The target is cytidine deaminase from Gammaproteobacteria: MCDHYPALLTVAKQGAENAYAPYSNFPVGAAILMKDGQIIPGCNVENASYGLGLCAERNALTSAAAQGYKPGDIKELVLYIPHKQMFSPCGACRQFMSEFMAAETPVTATNIDGEKKHWTVAELLPDGFLMPE

The starting nanobody, numbered sequentially along its chain: DVQLQASGGGSVQAGGSLRLSCVASQNISSFWTIGWYRQVPGSQRERVALILIDLIDYAGSVEGRFTISRDNAKNSIYLQMNNLKPEDSAVYYCRANKYRSYWGQGTQVTVSS

Structure prediction before any mutation:
């Protein structure tokens, strides 16, 4: 199996360069690999009304949906954090990933120093919310 | 807007070789995914050989037989197909993508037993 992480990291870094983060000064980039080989970038897009802000992960996932991709079409997600701080996806992003990504899908976060944290989607949101019938 | 022109298809006997070419109307060297897909009538288009930034990714069925390459000065992508088998018969499409995908018109490859 080919290791797609280096390509995804490159795109995530490019995503971070486009971030709109005037309130936190904390740009983040994302990249997702689609099953057909396309790579879709994401970046955080903040808003003065903080509830309207969009994390890099959600930005990438919504872009994929707008291009016609369906839940389950994502093979891997990479986050790039151009800072020394390392963080994991926020709760809203974990819920969003659970909606669109299979449980076993790998998620990697890396920082400016190259430190990595790895999860599957299931590890990020165990026993997550599902819409009742 | 990027236009891709695919060529080099044809009919060959099993064991033969073909070289596909795809010329882009503009520079695609910064694109994230560039490569070749193929489609048999009634099936979905499938990955054959891709260049993802600096990585080369082959479908298992063609690895060792096909070689993808690029010439950035000529805005061209190539697929050298060796030891062709009847199951390689398909329409071959080149693709280049960054924020969106651009597809070539396709070139037919037919391999007879």
């Amino acid at each position: 199996m080919c290791d797609h992480y280096p390509a995804l990291l490159t795109v995530a870094k490019q995503g971070a360069e486009n971030a709109y983060a005037p309130y936190s000064n904390f740009p983040v980039g994302a990249a997702i690999l689609m099953k057909d080989g396309q790579i879709i970038p994401g970046c955080n897009v903040e808003n003065a009304s903080y509830g309207l802000g969009l994390c890099a992960e959600r930005n990438a996932l919504t872009s994929a949906a707008a291009q016609g991709y369906k839940p389950g079409d994502i093979k891997e997600l990479v986050l790039y954090i151009p800072h020394k701080q390392m963080f994991s996806p926020c709760g809203a992003c974990r819920q969003f990933m659970s909606e669109f990504m299979a449980a076993e899908t790998p998620v990697t976060a890396t920082n400016i120093d190259g430190e990595k944290k790895h999860w599957t989607v299931a590890e990020l949101l165990p026993d997550g919310f599902l819409m009742p019938e | 807007d990027v236009q891709l022109q695919a060529s080099g298809g044809g009919s060959v006997q099993a064991g033969g070789s073909l070289r596909l070419s795809c010329v882009a109307s503009q520079n695609i060297s910064s694109f994230w995914t560039i490569g070749w897909y193929r489609q048999v009538p009634g099936s979905q288009r499938e990955r054959v050989a891709l260049i993802l930034i600096d990585l080369i990714d082959y479908a298992g069925s063609v690895e060792g037989r096909f070689t993808i390459s690029r010439d950035n000065a000529k805005n061209s992508i190539y697929l050298q197909m060796n030891n062709l088998k009847p199951e390689d018969s398909a329409v071959y499409y080149c693709r280049a993508n960054k924020y969106r995908s651009y597809w070539g018109q396709g070139t037919q490859v037919t391999v007879s037993s």

All structures and binding changes described here were predicted by computer, and none was measured experimentally.

## Leu52Ile

Leu52Ile, in the binder's CDR2, came out behind the starting design in the prediction. Leu52 had rested against the target's His4 and Ile39, whereas the isoleucine variant could not be placed reliably. Branching closer to the backbone may have spoiled the fit, though no dependable contacts were available to show it.

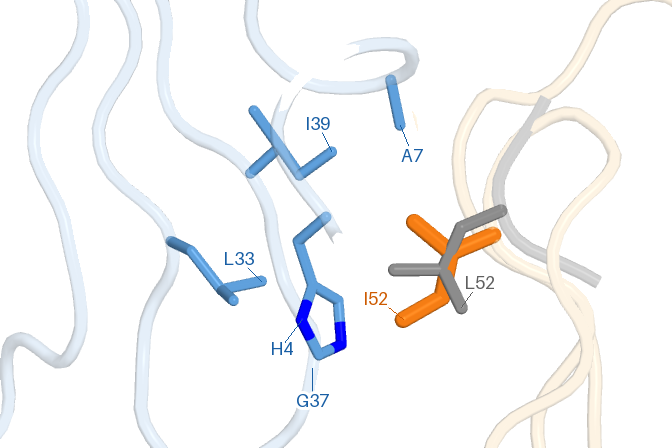
Leu52Ile near target His4, Leu33 and Ile39, with the old side chain gray, the new one orange and target residues blue. These views use one predicted model apiece and draw its polar contacts as dashes; a bond that most other predictions lack is treated as absent in the text.

## Arg95Gly

With Arg95Gly in CDR3, the modelled interaction got much stronger. Arg95 had formed a salt bridge with target Asp36 and hydrogen bonds to its backbone and to Gln38. Glycine made no lasting contact, but other binder residues gained: Leu50 met target Gly37, Asn97 hydrogen-bonded to the Ile39 backbone, and Tyr99 to Asn18. Removing the long side chain probably let the surfaces settle together better. This variant became the baseline.

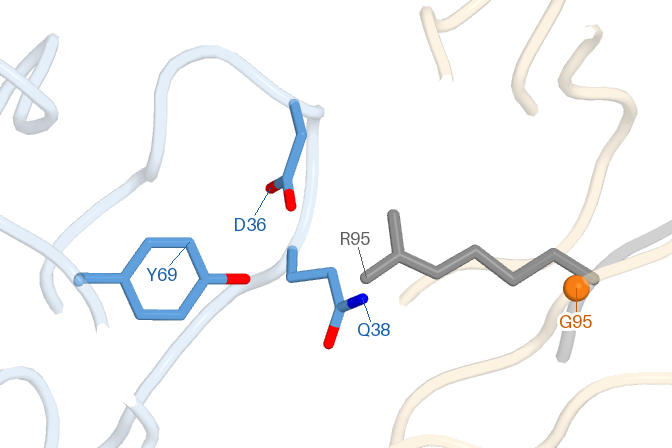
Arg95Gly with target Asp36, Gln38 and Tyr69.

## Leu55Val

The CDR2 mutation Leu55Val came out ahead in the prediction and was carried forward. Leucine had leaned on target His4, while valine only grazed Cys2, Asp3 and Ala7. These lighter contacts do not explain the gain, although a compact side chain may sit more easily beside the target's N-terminus.

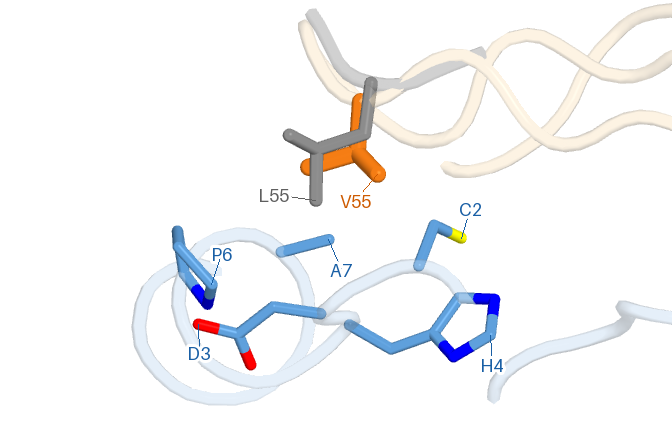
Leu55Val with target Cys2, Asp3, His4, Pro6 and Ala7.

## Thr33Ala

Thr33Ala, in CDR1, weakened the modelled interaction. Threonine had hydrogen-bonded to the backbone of target Gly37, which alanine merely brushed, and binder Leu52 lost its contact with His4. The smaller side chain may have left this part of the interface less well supported.

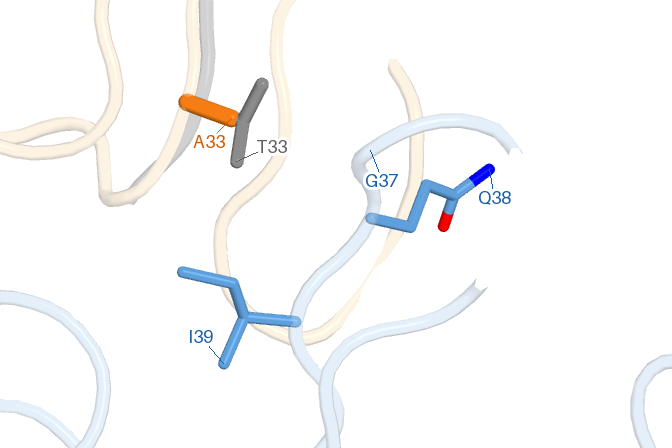
Thr33Ala beside target Gly37, Gln38 and Ile39.

## Val55Gly

Val55Gly fell far behind the baseline in the prediction. Valine's light contacts with target Cys2, Asp3 and Ala7 gave way to an uncertain binding arrangement. Glycine removes nonpolar surface and loosens the backbone, and either could have unsettled CDR2.

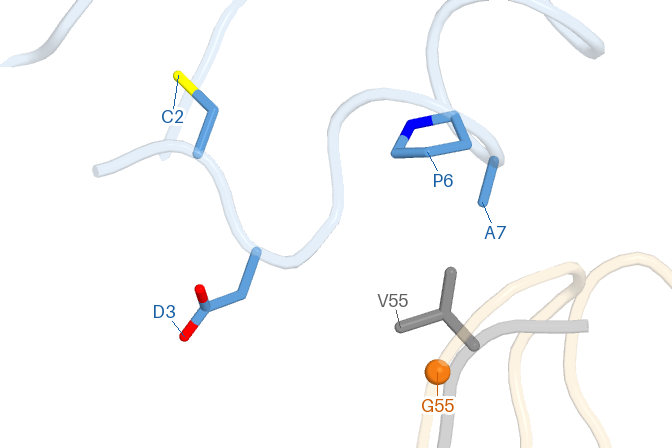
Val55Gly near target Cys2, Asp3, Pro6 and Ala7.

## Trp32His

The modelled interaction became much weaker with Trp32His in CDR1. Tryptophan had covered the target's Val11, Ile39 and Pro41 while hydrogen-bonding to Gln14. With histidine, no trustworthy complex emerged. Its smaller, more polar ring presumably could not both cover that hydrophobic patch and reach the glutamine.

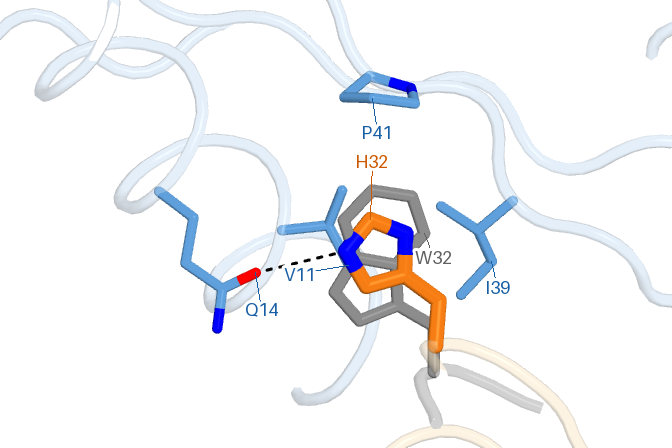
Trp32His with target Val11, Gln14, Ile39 and Pro41.

## Asp57Tyr

Asp57Tyr, in CDR2, came out far behind in the prediction. Aspartate had only skimmed target Cys2 and His4, yet tyrosine left the binder's placement in doubt. Such faint contacts hardly account for the loss, which could reflect either the added ring or the missing carboxylate.

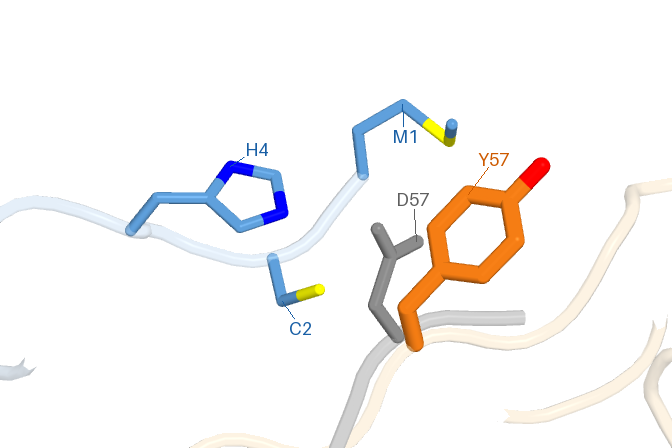
Asp57Tyr near target Met1, Cys2 and His4.

## Asn97Gln

Asn97Gln, in CDR3, strengthened the modelled interaction and became the baseline. Glutamine, like asparagine, lay against target Gln38 and hydrogen-bonded to the Ile39 backbone, but it gave up the hydrogen bond to Gln38. Elsewhere, binder Val55 gained contact with Pro6, while binder Tyr99 left Pro41. The extra methylene may have let the amide reach the target's strand with the binder better seated.

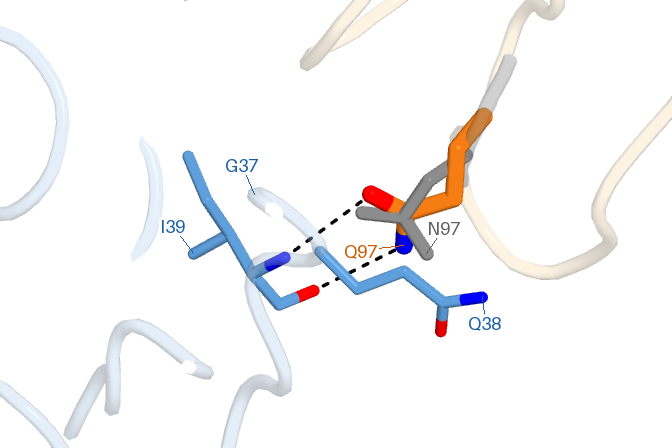
Asn97Gln alongside target Gly37, Gln38 and Ile39.

## Val55Leu

Restoring leucine with Val55Leu made the modelled interaction weaker. Both side chains nestled against target His4 and Pro6, and binder Tyr99 even gained contact with Pro41 and a hydrogen bond to Asn18. The contacts thus leave the loss unexplained, but the preference for valine over leucine had now held in two backgrounds.

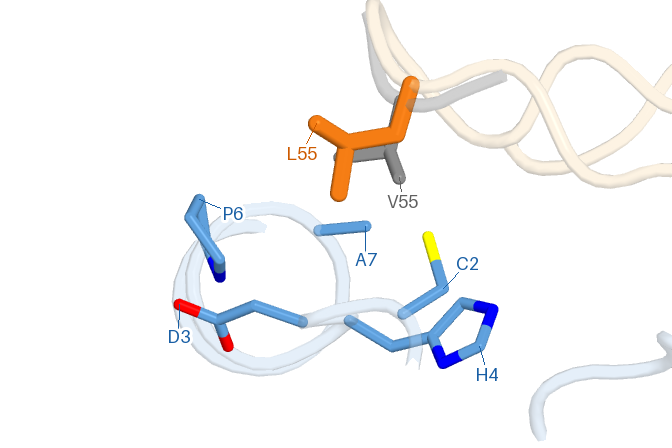
Val55Leu with target Cys2, Asp3, His4, Pro6 and Ala7.

## Thr33Val

Thr33Val finished about level with the baseline in the prediction, so threonine stayed. Valine traded the hydrogen bond to the target's Gly37 backbone for contact with Ile39. Binder Leu50 and Tyr99 picked up Gly37 and Pro41 respectively, while Trp32 lost Ile39 and Val55 lost His4. Since valine was tolerated and alanine was not, a branched side chain of this size seems to matter more than the hydroxyl.

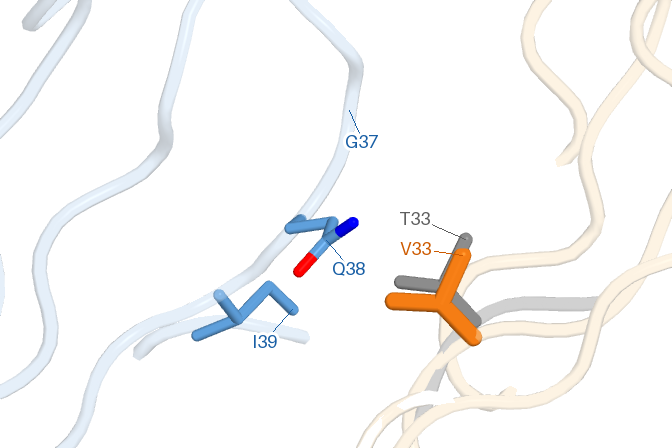
Thr33Val beside target Gly37, Gln38 and Ile39.

## Asp57Ala

With Asp57Ala, the modelled interaction got much weaker. In place of aspartate's glancing contacts with target Cys2 and His4, there was no dependable docking arrangement. A small residue had fared poorly just as tyrosine had, so bulk alone was an unlikely explanation.

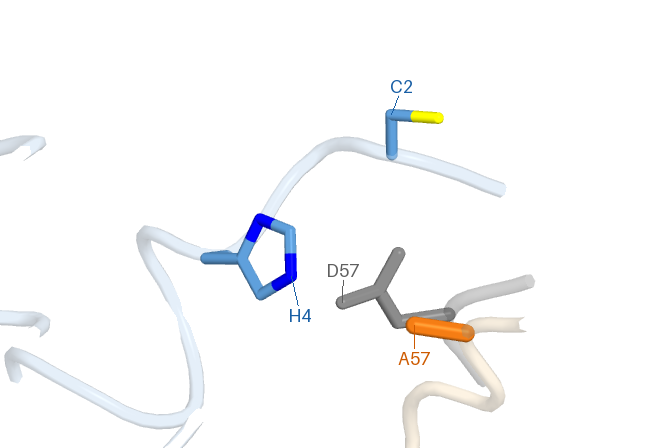
Asp57Ala near target Cys2 and His4.

## Val55Gly with Gln97 present

On the baseline containing Gln97, Val55Gly came out far behind in the prediction. Valine had sat against target His4 and Pro6, but glycine held no consistent contact, and the binder docked differently. A small nonpolar side chain here probably helps fix the binder's orientation.

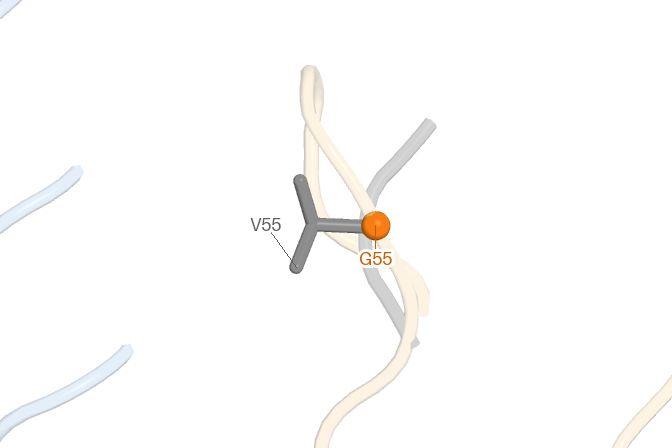
Val55Gly, with the old binder laid onto the new pose and no target residue close enough to draw.

## Asp57Glu

Although it kept the charge, Asp57Glu greatly weakened the modelled interaction. Where aspartate had just skirted the target, glutamate pressed against Cys2, hydrogen-bonded to His4 and formed a salt bridge with Lys75. Binder Tyr99 regained Pro41, but Val55 lost both His4 and Pro6. The longer side chain may have made its new contacts at the cost of shifting CDR2.

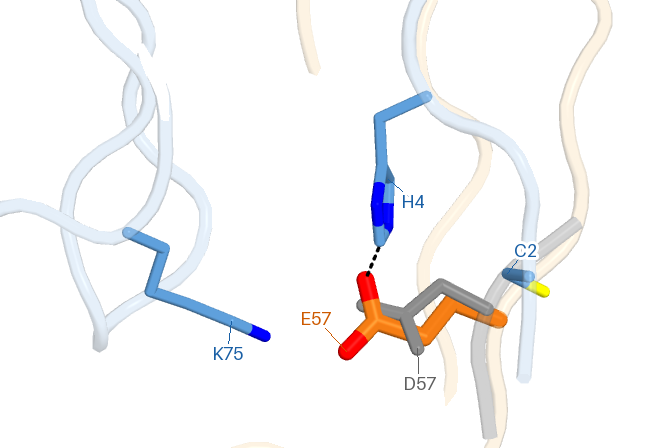
Asp57Glu with target Cys2, His4 and Lys75.

## Leu50Phe

Leu50Phe, in CDR2, landed far behind in the prediction. Leucine had lightly touched target Asp36 and Gly37, whereas phenylalanine found no stable partner. Binder Thr33 exchanged its Gly37 hydrogen bond for contact with Ile39, Trp32 lost Ile39, and Val55 lost Pro6 while gaining Cys2. The rigid ring probably fitted poorly by the target's loop and displaced its neighbors.

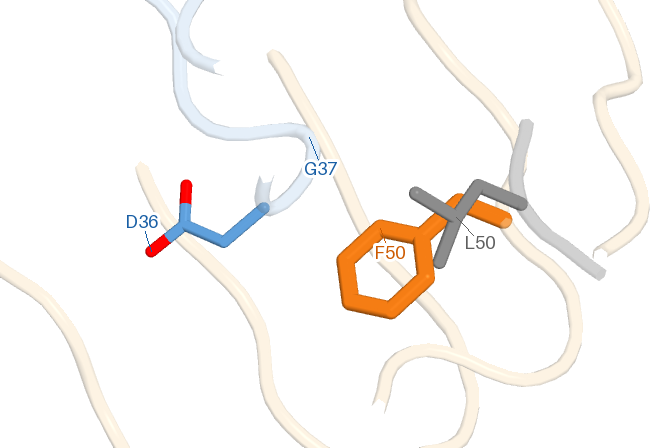
Leu50Phe near target Asp36 and Gly37.

## Asp57Val

Asp57Val made the modelled interaction much weaker. Aspartate's slight contacts with target Cys2 and His4 were again replaced by an unreliable placement. With tyrosine, alanine, glutamate and valine all far behind, aspartate's combination of short length and charge appeared to matter, perhaps for shaping CDR2, though the contacts do not establish why.

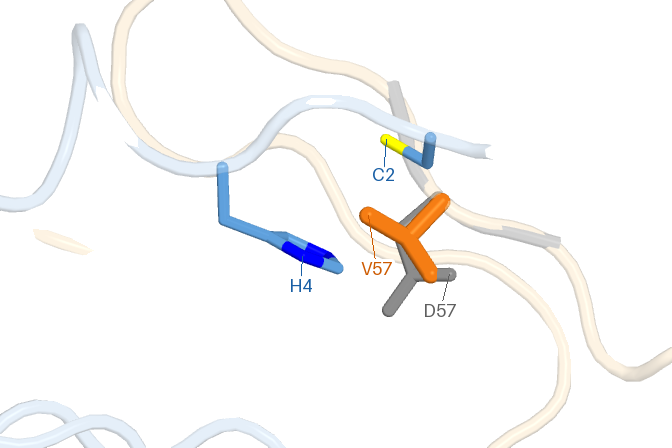
Asp57Val, with the variant laid onto the earlier design's pose near target Cys2 and His4.

## What the predictions favor

The best design carried Arg95Gly, Leu55Val and Asn97Gln. It came out far ahead of the start in the prediction, with a confidently modelled interface.

Its sequence: DVQLQASGGGSVQAGGSLRLSCVASQNISSFWTIGWYRQVPGSQRERVALILIDVIDYAGSVEGRFTISRDNAKNSIYLQMNNLKPEDSAVYYCGAQKYRSYWGQGTQVTVSS

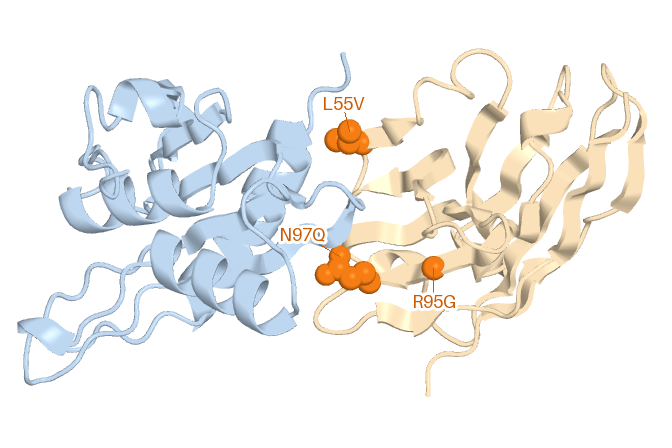
The whole final complex, with the target pale blue, the binder pale orange and the side chains that differ from the start as orange spheres.

The predictions favor nonpolar contact with the target's N-terminal helix and the nearby strand. Binder position 32 suits tryptophan, which covers target Val11, Ile39 and Pro41 and hydrogen-bonds to Gln14. Position 52 suits leucine against His4 and Ile39, and position 55 a compact valine against His4 and Pro6. Binder Ile53, which was never varied, adds contact with Ala7 and Thr10.

Along the target's Asp36 to Ile39 stretch, the preference is for hydrogen bonding without excess bulk. Binder position 97 favors glutamine reaching the Ile39 backbone, position 95 favors glycine over arginine, and position 33 takes a small branched residue, threonine or valine. Binder Tyr37 and Ser101 hydrogen-bond to the Asp36 backbone and Gln38 respectively, while binder Arg47 sits near the like-charged target Lys75, but none of these was tested.

The predictions argue against shrinking binder positions 32 or 33, using isoleucine at 52 or glycine at 55, putting phenylalanine at 50, or replacing Asp57, however little it touches. They also caution against pursuing salt bridges for their own sake: the modelled interaction got much stronger when one was removed at position 95, and much weaker when one was added at position 57.